The starting design is a nanobody modelled against pyruvate kinase from Clostridium, of which the sequence here may be a single domain. Every structure and every effect on binding described below is computed rather than measured.

Target: MNNFTIDRIEGEYAVLETELGDFINIKKDLIDGKFNEGDILVKKGDRFKVDDVLTKNRREYIKNMMKGMWE

Starting nanobody: QLQLVESGGGLVQPGGSLRLSCEASGFVSGNSVNGWYRQAPGKQRELVAFILGDGDAEYADSVKGRFTISRDNAKNTVYLQMNSLRPEDTAIYYCAKMKISFGGGIPTMKVYWGKGTPVTVSS

Numbering is sequential along each chain, not by an antibody scheme. The nanobody's CDR1 lies against target strand residues D7 and R8. CDR2 and framework residue L47 cover a largely helical stretch of the target that includes R59, K63, M66 and W70. CDR3 spans both regions, making polar contacts with target D7, E17 and E19 while laying hydrophobic side chains on target Y61, I62, M65, M66 and M69. Each mutant is made from the reference, the best design so far, and compared with it. The starting design is the first reference.

## G104P and M109I

What happens when CDR3 receives G104P and M109I?

The mutant ranks about level, so the reference stays. Proline has no backbone NH, and it trades the glycine's backbone hydrogen bond with target E19 for contact with target L20. The shorter isoleucine keeps target M65 but no longer reaches target M69. Gains and losses may cancel.

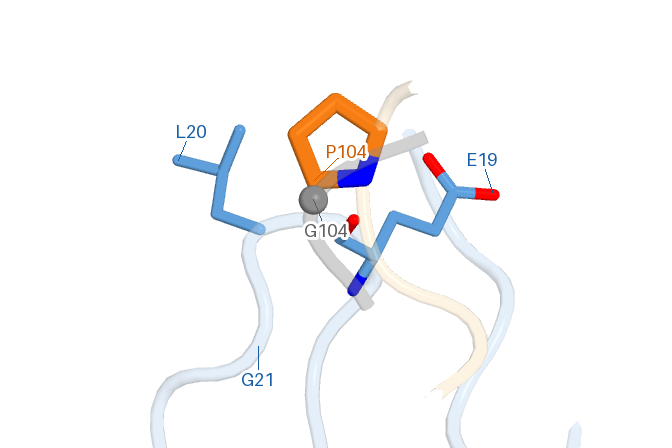
G104P beside target E19, L20 and G21, with the old side chain in gray, the new one in orange and target residues in blue. Only one of the repeated predictions is pictured each time, with dashes for its possible hydrogen bonds; only those that persist from model to model count as bonds in the text.

## F50W and D56R

How does CDR2 take F50W together with D56R?

Computed binding goes down, and neither change is kept. In the reference, binder F50 rests against target K63, M66 and W70, and binder D56 forms a salt bridge with that lysine. The mutant cannot be placed reliably, so its contacts are unknown. Tryptophan may crowd the helix, or arginine may repel the lysine.

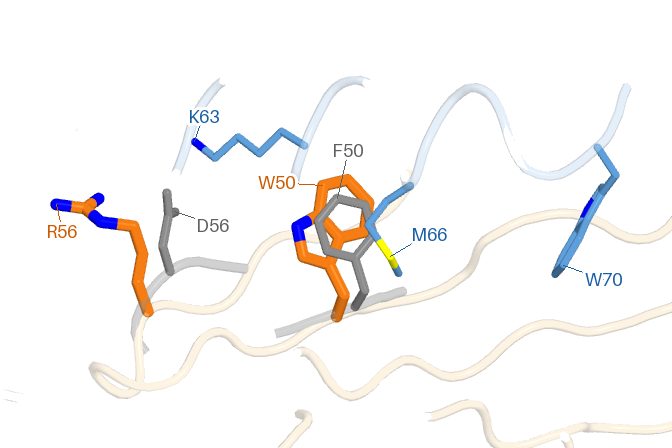
F50W and D56R with target K63, M66 and W70.

## F50I and F102I

What follows from F50I in CDR2 and F102I in CDR3?

This pair ranks lower and is dropped. Binder F50 covers target K63, M66 and W70, while binder F102 covers target R58, Y61 and I62. The mutant's pose is too uncertain to read. Isoleucine may fail to replace a broad ring, but neither position can be singled out.

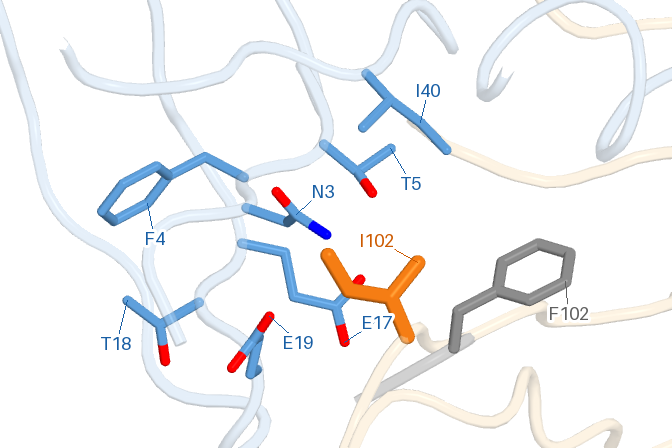
F102I with target residues including T5, E17 and I40.

## G104R

What does G104R do in CDR3?

Predicted affinity hardly moves, and glycine stays. The hydrogen bond with target E19 survives, as it uses only backbone atoms, while the arginine side chain finds no partner. A salt bridge appears elsewhere, between binder R71 and target E37, without evident benefit.

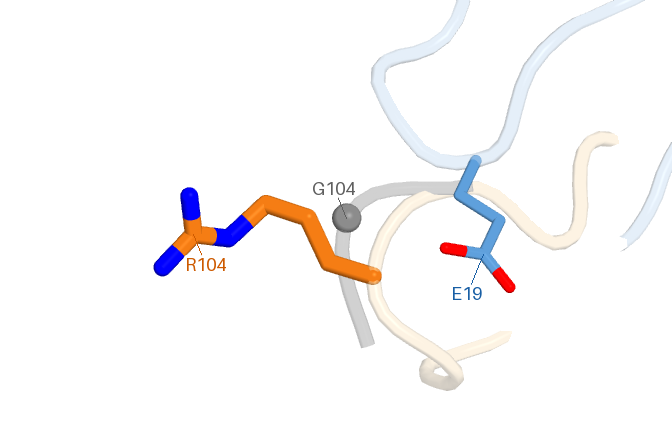
G104R near target E19, with the old binder laid onto the new pose.

## G104Q

And if the same position takes a neutral amide, G104Q?

The ranking is again about the same, leaving the reference in place. Glutamine retains the backbone bond with target E19 and adds a hydrogen bond to the backbone of target L20. Binder N31 also meets target T5, and binder R71 pairs with target E37. Added contacts do not guarantee a higher rank.

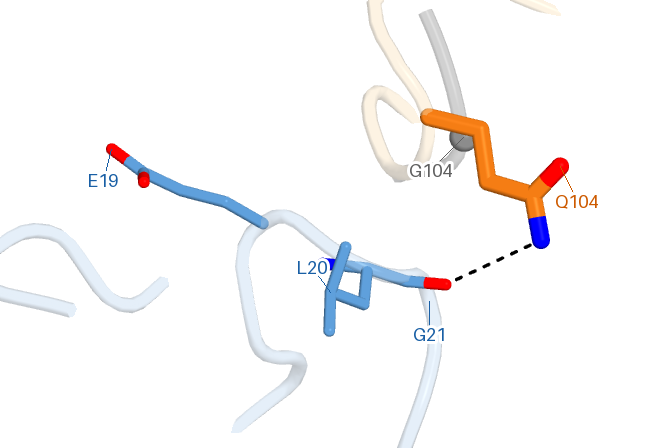
G104Q beside target E19, L20 and G21.

## S29P

How does S29P in CDR1 fare?

It ranks higher and becomes the reference. The serine's hydrogen bond to target D7 disappears, and proline makes no lasting contact in its place. Elsewhere, binder N31 gains a backbone hydrogen bond to target E37, while binder L47 loses one to target W70. These contacts do not clearly explain the gain. Proline restricts the backbone and may hold CDR1 in a useful shape.

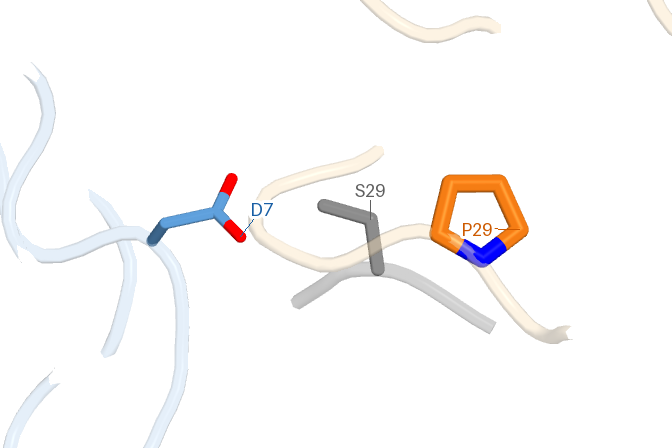
S29P next to target D7.

## E58D

What comes of shortening a CDR2 acid with E58D?

Computed binding holds steady, and the change is set aside. In the current reference, the glutamate forms salt bridges with target K63 and K67, whereas aspartate reaches only the latter. Binder A60 picks up target W70, but binder N31 and D54 lose contacts with target G38 and N36, respectively. The shorter acid appears adequate here.

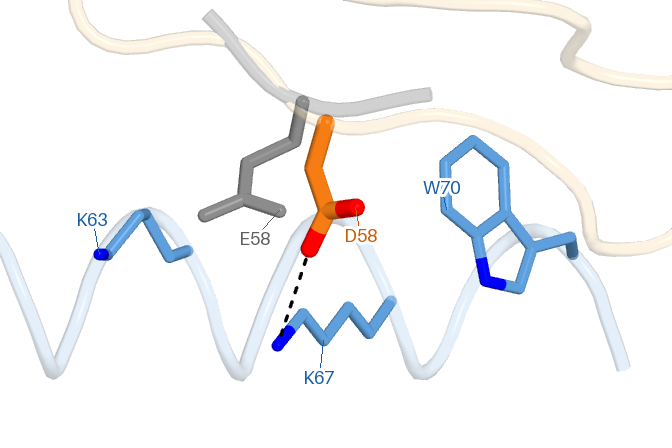
E58D with target K63, K67 and W70.

## K99E

What is the effect of reversing a CDR3 charge with K99E?

The change is expected to hurt, so lysine stays. Its salt bridge with target D7 is lost, and glutamate finds no stable partner. Binder S101 gains a hydrogen bond to target E17, while binder N31 loses one to target G38. A likely cost is placing negative charge near the target's aspartate.

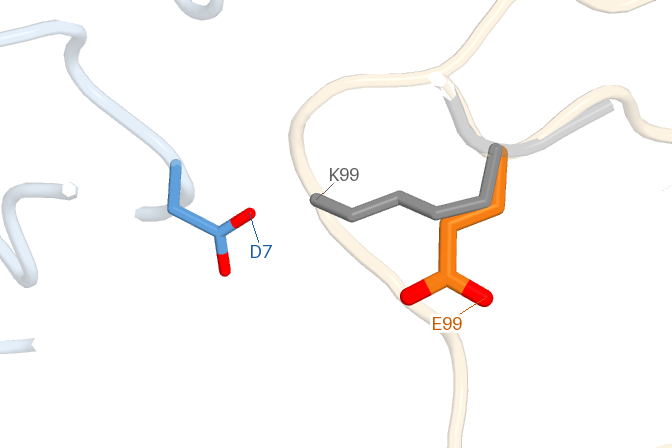
K99E near target D7.

## L52I

Does moving a side-chain branch, as L52I does in CDR2, matter?

The mutant ranks alongside the reference and is not adopted. Leucine touches target R59, whereas isoleucine leans toward target I62 and K63. Binder D54 loses its packing against target N36 and R59, and binder N31 its bond to target G38. The new helix contacts may offset those losses.

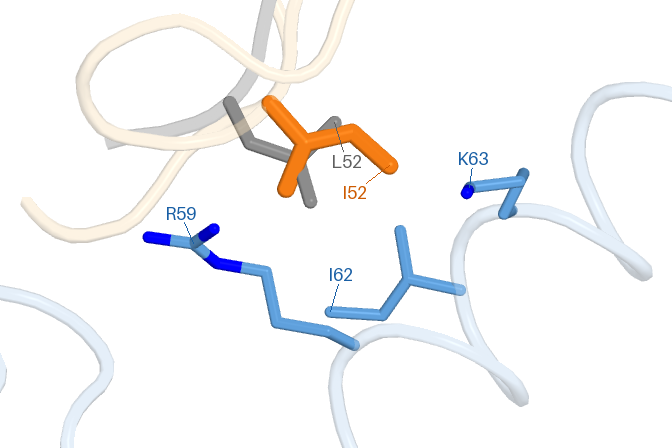
L52I with target R59, I62 and K63.

## G104M and M109Y

What do two larger CDR3 side chains, G104M and M109Y, bring?

Predicted affinity is essentially unchanged, and neither is carried forward. The new methionine preserves the backbone bond with target E19 and adds contact with target L20. Tyrosine settles against target M65, where the old methionine only grazes target M69. Both binder positions seem tolerant, with little reward for bulk.

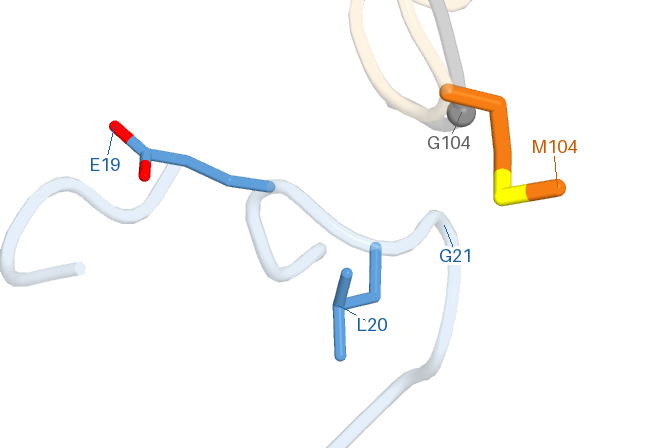
G104M beside target E19, L20 and G21.

## F50P and S101R

How does F50P in CDR2 combine with S101R in CDR3?

Computed binding goes up, and both changes enter the reference. Proline keeps the phenylalanine's contact with target M66 but gives up target K63. The serine only brushes target E17 in the outgoing reference. Arginine forms a salt bridge with that glutamate, lies against it and target F23, and hydrogen bonds to the backbone of target G21.

The gain comes even though binder E58 now sits near a like charge, target E60. Arginine's network is a plausible cause, but this mutant does not separate the two changes.

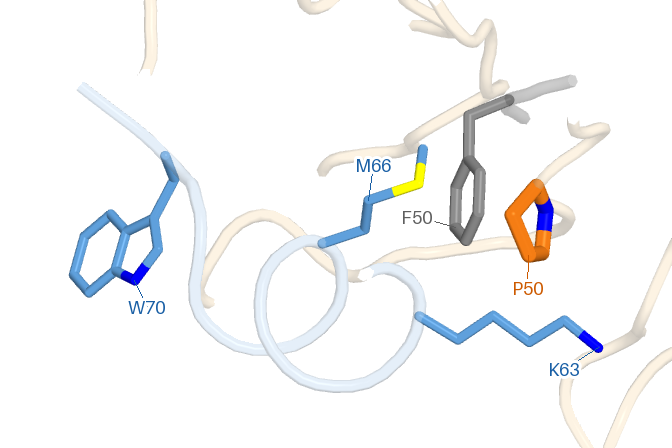
F50P with target K63, M66 and W70.

## N31V

What happens when N31V makes a CDR1 position hydrophobic?

Predicted affinity rises, making this the reference. The asparagine residue hydrogen bonds with target D7, E37 and G38, whereas valine simply sits against that glycine. Around it, binder F27 gains contact with target R8, binder P29 meets target F23, and the backbone of binder G30 bonds to target D7.

Binder E58 also escapes target E60, although the salt bridge from binder K99 to target D7 goes. Better seating of the whole loop may outweigh the lost polar bonds.

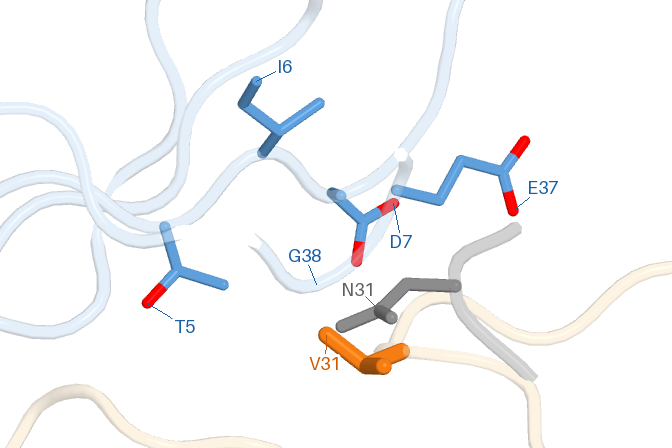
N31V among target T5, I6, D7, E37 and G38.

## V31S and F102K

What results from V31S in CDR1 with F102K in CDR3?

Computed binding goes down sharply, and the pair is discarded. Lysine abandons the ring's place on target R58, Y61 and I62 for contacts with target N3, T5 and E17. Serine exchanges packing against target G38 for hydrogen bonds with target D7 and R58. Binder S32 and R71 gain polar links to target E37, while binder G103 loses its bond to target E17.

The new polar contacts probably cannot repay the lost hydrophobic packing. Both mutants that replace binder F102 rank lower, though each carries a second change.

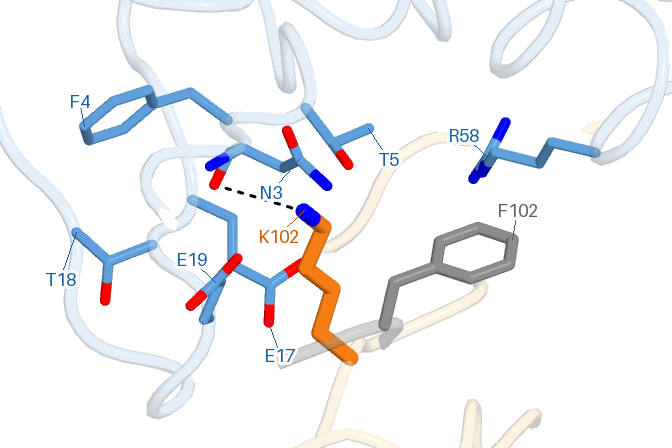
F102K with target residues including N3, T5, E17 and R58.

## E58D and V111I

How does E58D in CDR2 behave alongside V111I in CDR3?

No appreciable effect is predicted, and the reference stands. This time aspartate loses the glutamate's salt bridge with target K63 and makes no persistent contact. Isoleucine touches target M69 just as valine does. The bridge may be worth little, as is common for charge pairs exposed to water.

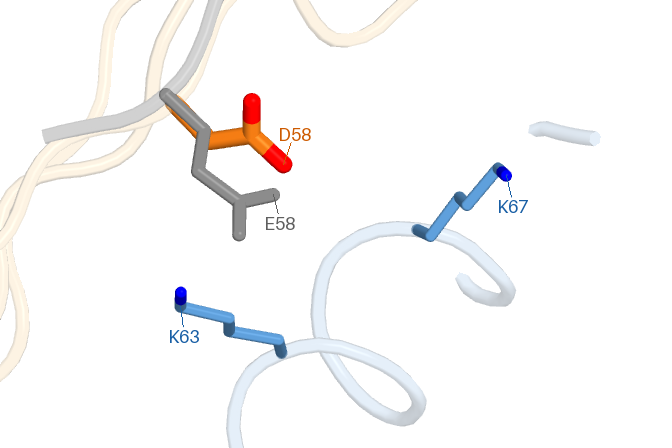
E58D near target K63 and K67.

## D54N and M98F

Where do D54N in CDR2 and M98F in CDR3 leave the design?

Together they are expected to help, and the mutant becomes the reference. Asparagine stays against target N36 and R59 but gives up the salt bridge with that arginine. Phenylalanine keeps target M66 and M69 and adds target M65. The backbone of binder V31 gains a bond to target D7, while binder D56 loses its bridge to target K63.

Aromatic rings sit well among flexible, sulfur-bearing methionines, which may explain the gain, although neither change is tested alone.

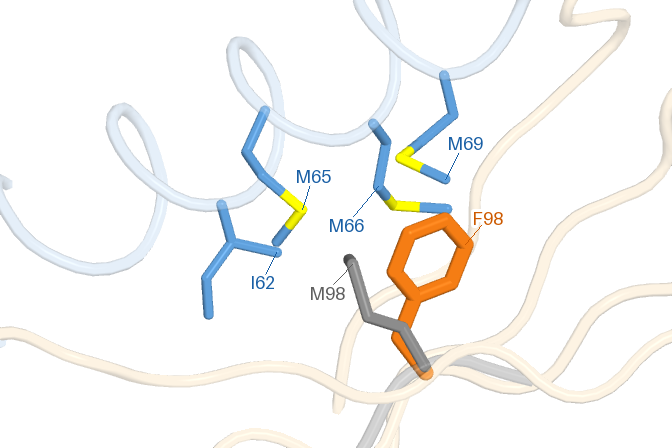
M98F among target I62, M65, M66 and M69.

## R101W

What does an aromatic ring do in CDR3 through R101W?

Predicted affinity falls, so arginine is retained. Tryptophan only skims target E17 and F23, losing both the salt bridge and the hydrogen bond to target G21. A new contact between binder R45 and target W70 does not make up for it. This single change suggests that the site suits arginine's charge and reach better than aromatic bulk.

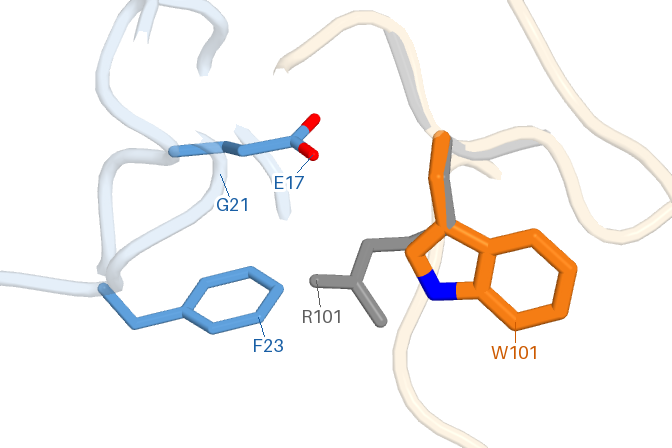
R101W with target E17, G21 and F23.

## The resulting design

The best design carries S29P, N31V, F50P, D54N, M98F and S101R. It ranks far higher than the start, and its interface is predicted with confidence.

Final nanobody: QLQLVESGGGLVQPGGSLRLSCEASGFVPGVSVNGWYRQAPGKQRELVAPILGNGDAEYADSVKGRFTISRDNAKNTVYLQMNSLRPEDTAIYYCAKFKIRFGGGIPTMKVYWGKGTPVTVSS

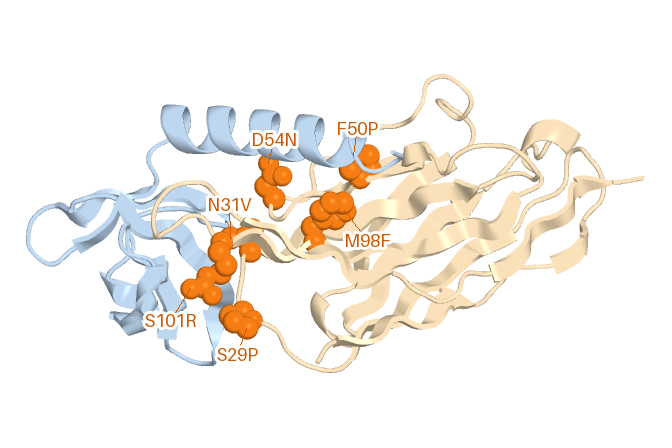
The whole final complex, with the target in pale blue, the binder in pale orange and side chains that differ from the start as orange spheres.

The predictions favor hydrophobic cover over target I62, M65, M66 and M69. Binder F98 and F102 supply aromatic rings there, supported by V33, L47, P50, I100, M109 and V111. At target E17 and F23, they favor the long, positive side chain of binder R101, with the adjoining CDR3 backbone bonding to target E17 and E19. In CDR1 they prefer proline at 29 and valine at 31, leaving the backbone to bond with target D7.

Binder positions 52, 58, 104, 109 and 111 accept the alternatives tried with little predicted effect, and individual CDR2 salt bridges appear dispensable. The predictions disfavor an acid at binder position 99, tryptophan at 101, and the pairs F50W with D56R and F50I with F102I. Above all, they disfavor replacing binder V31 and F102 together with polar side chains, even when new hydrogen bonds result.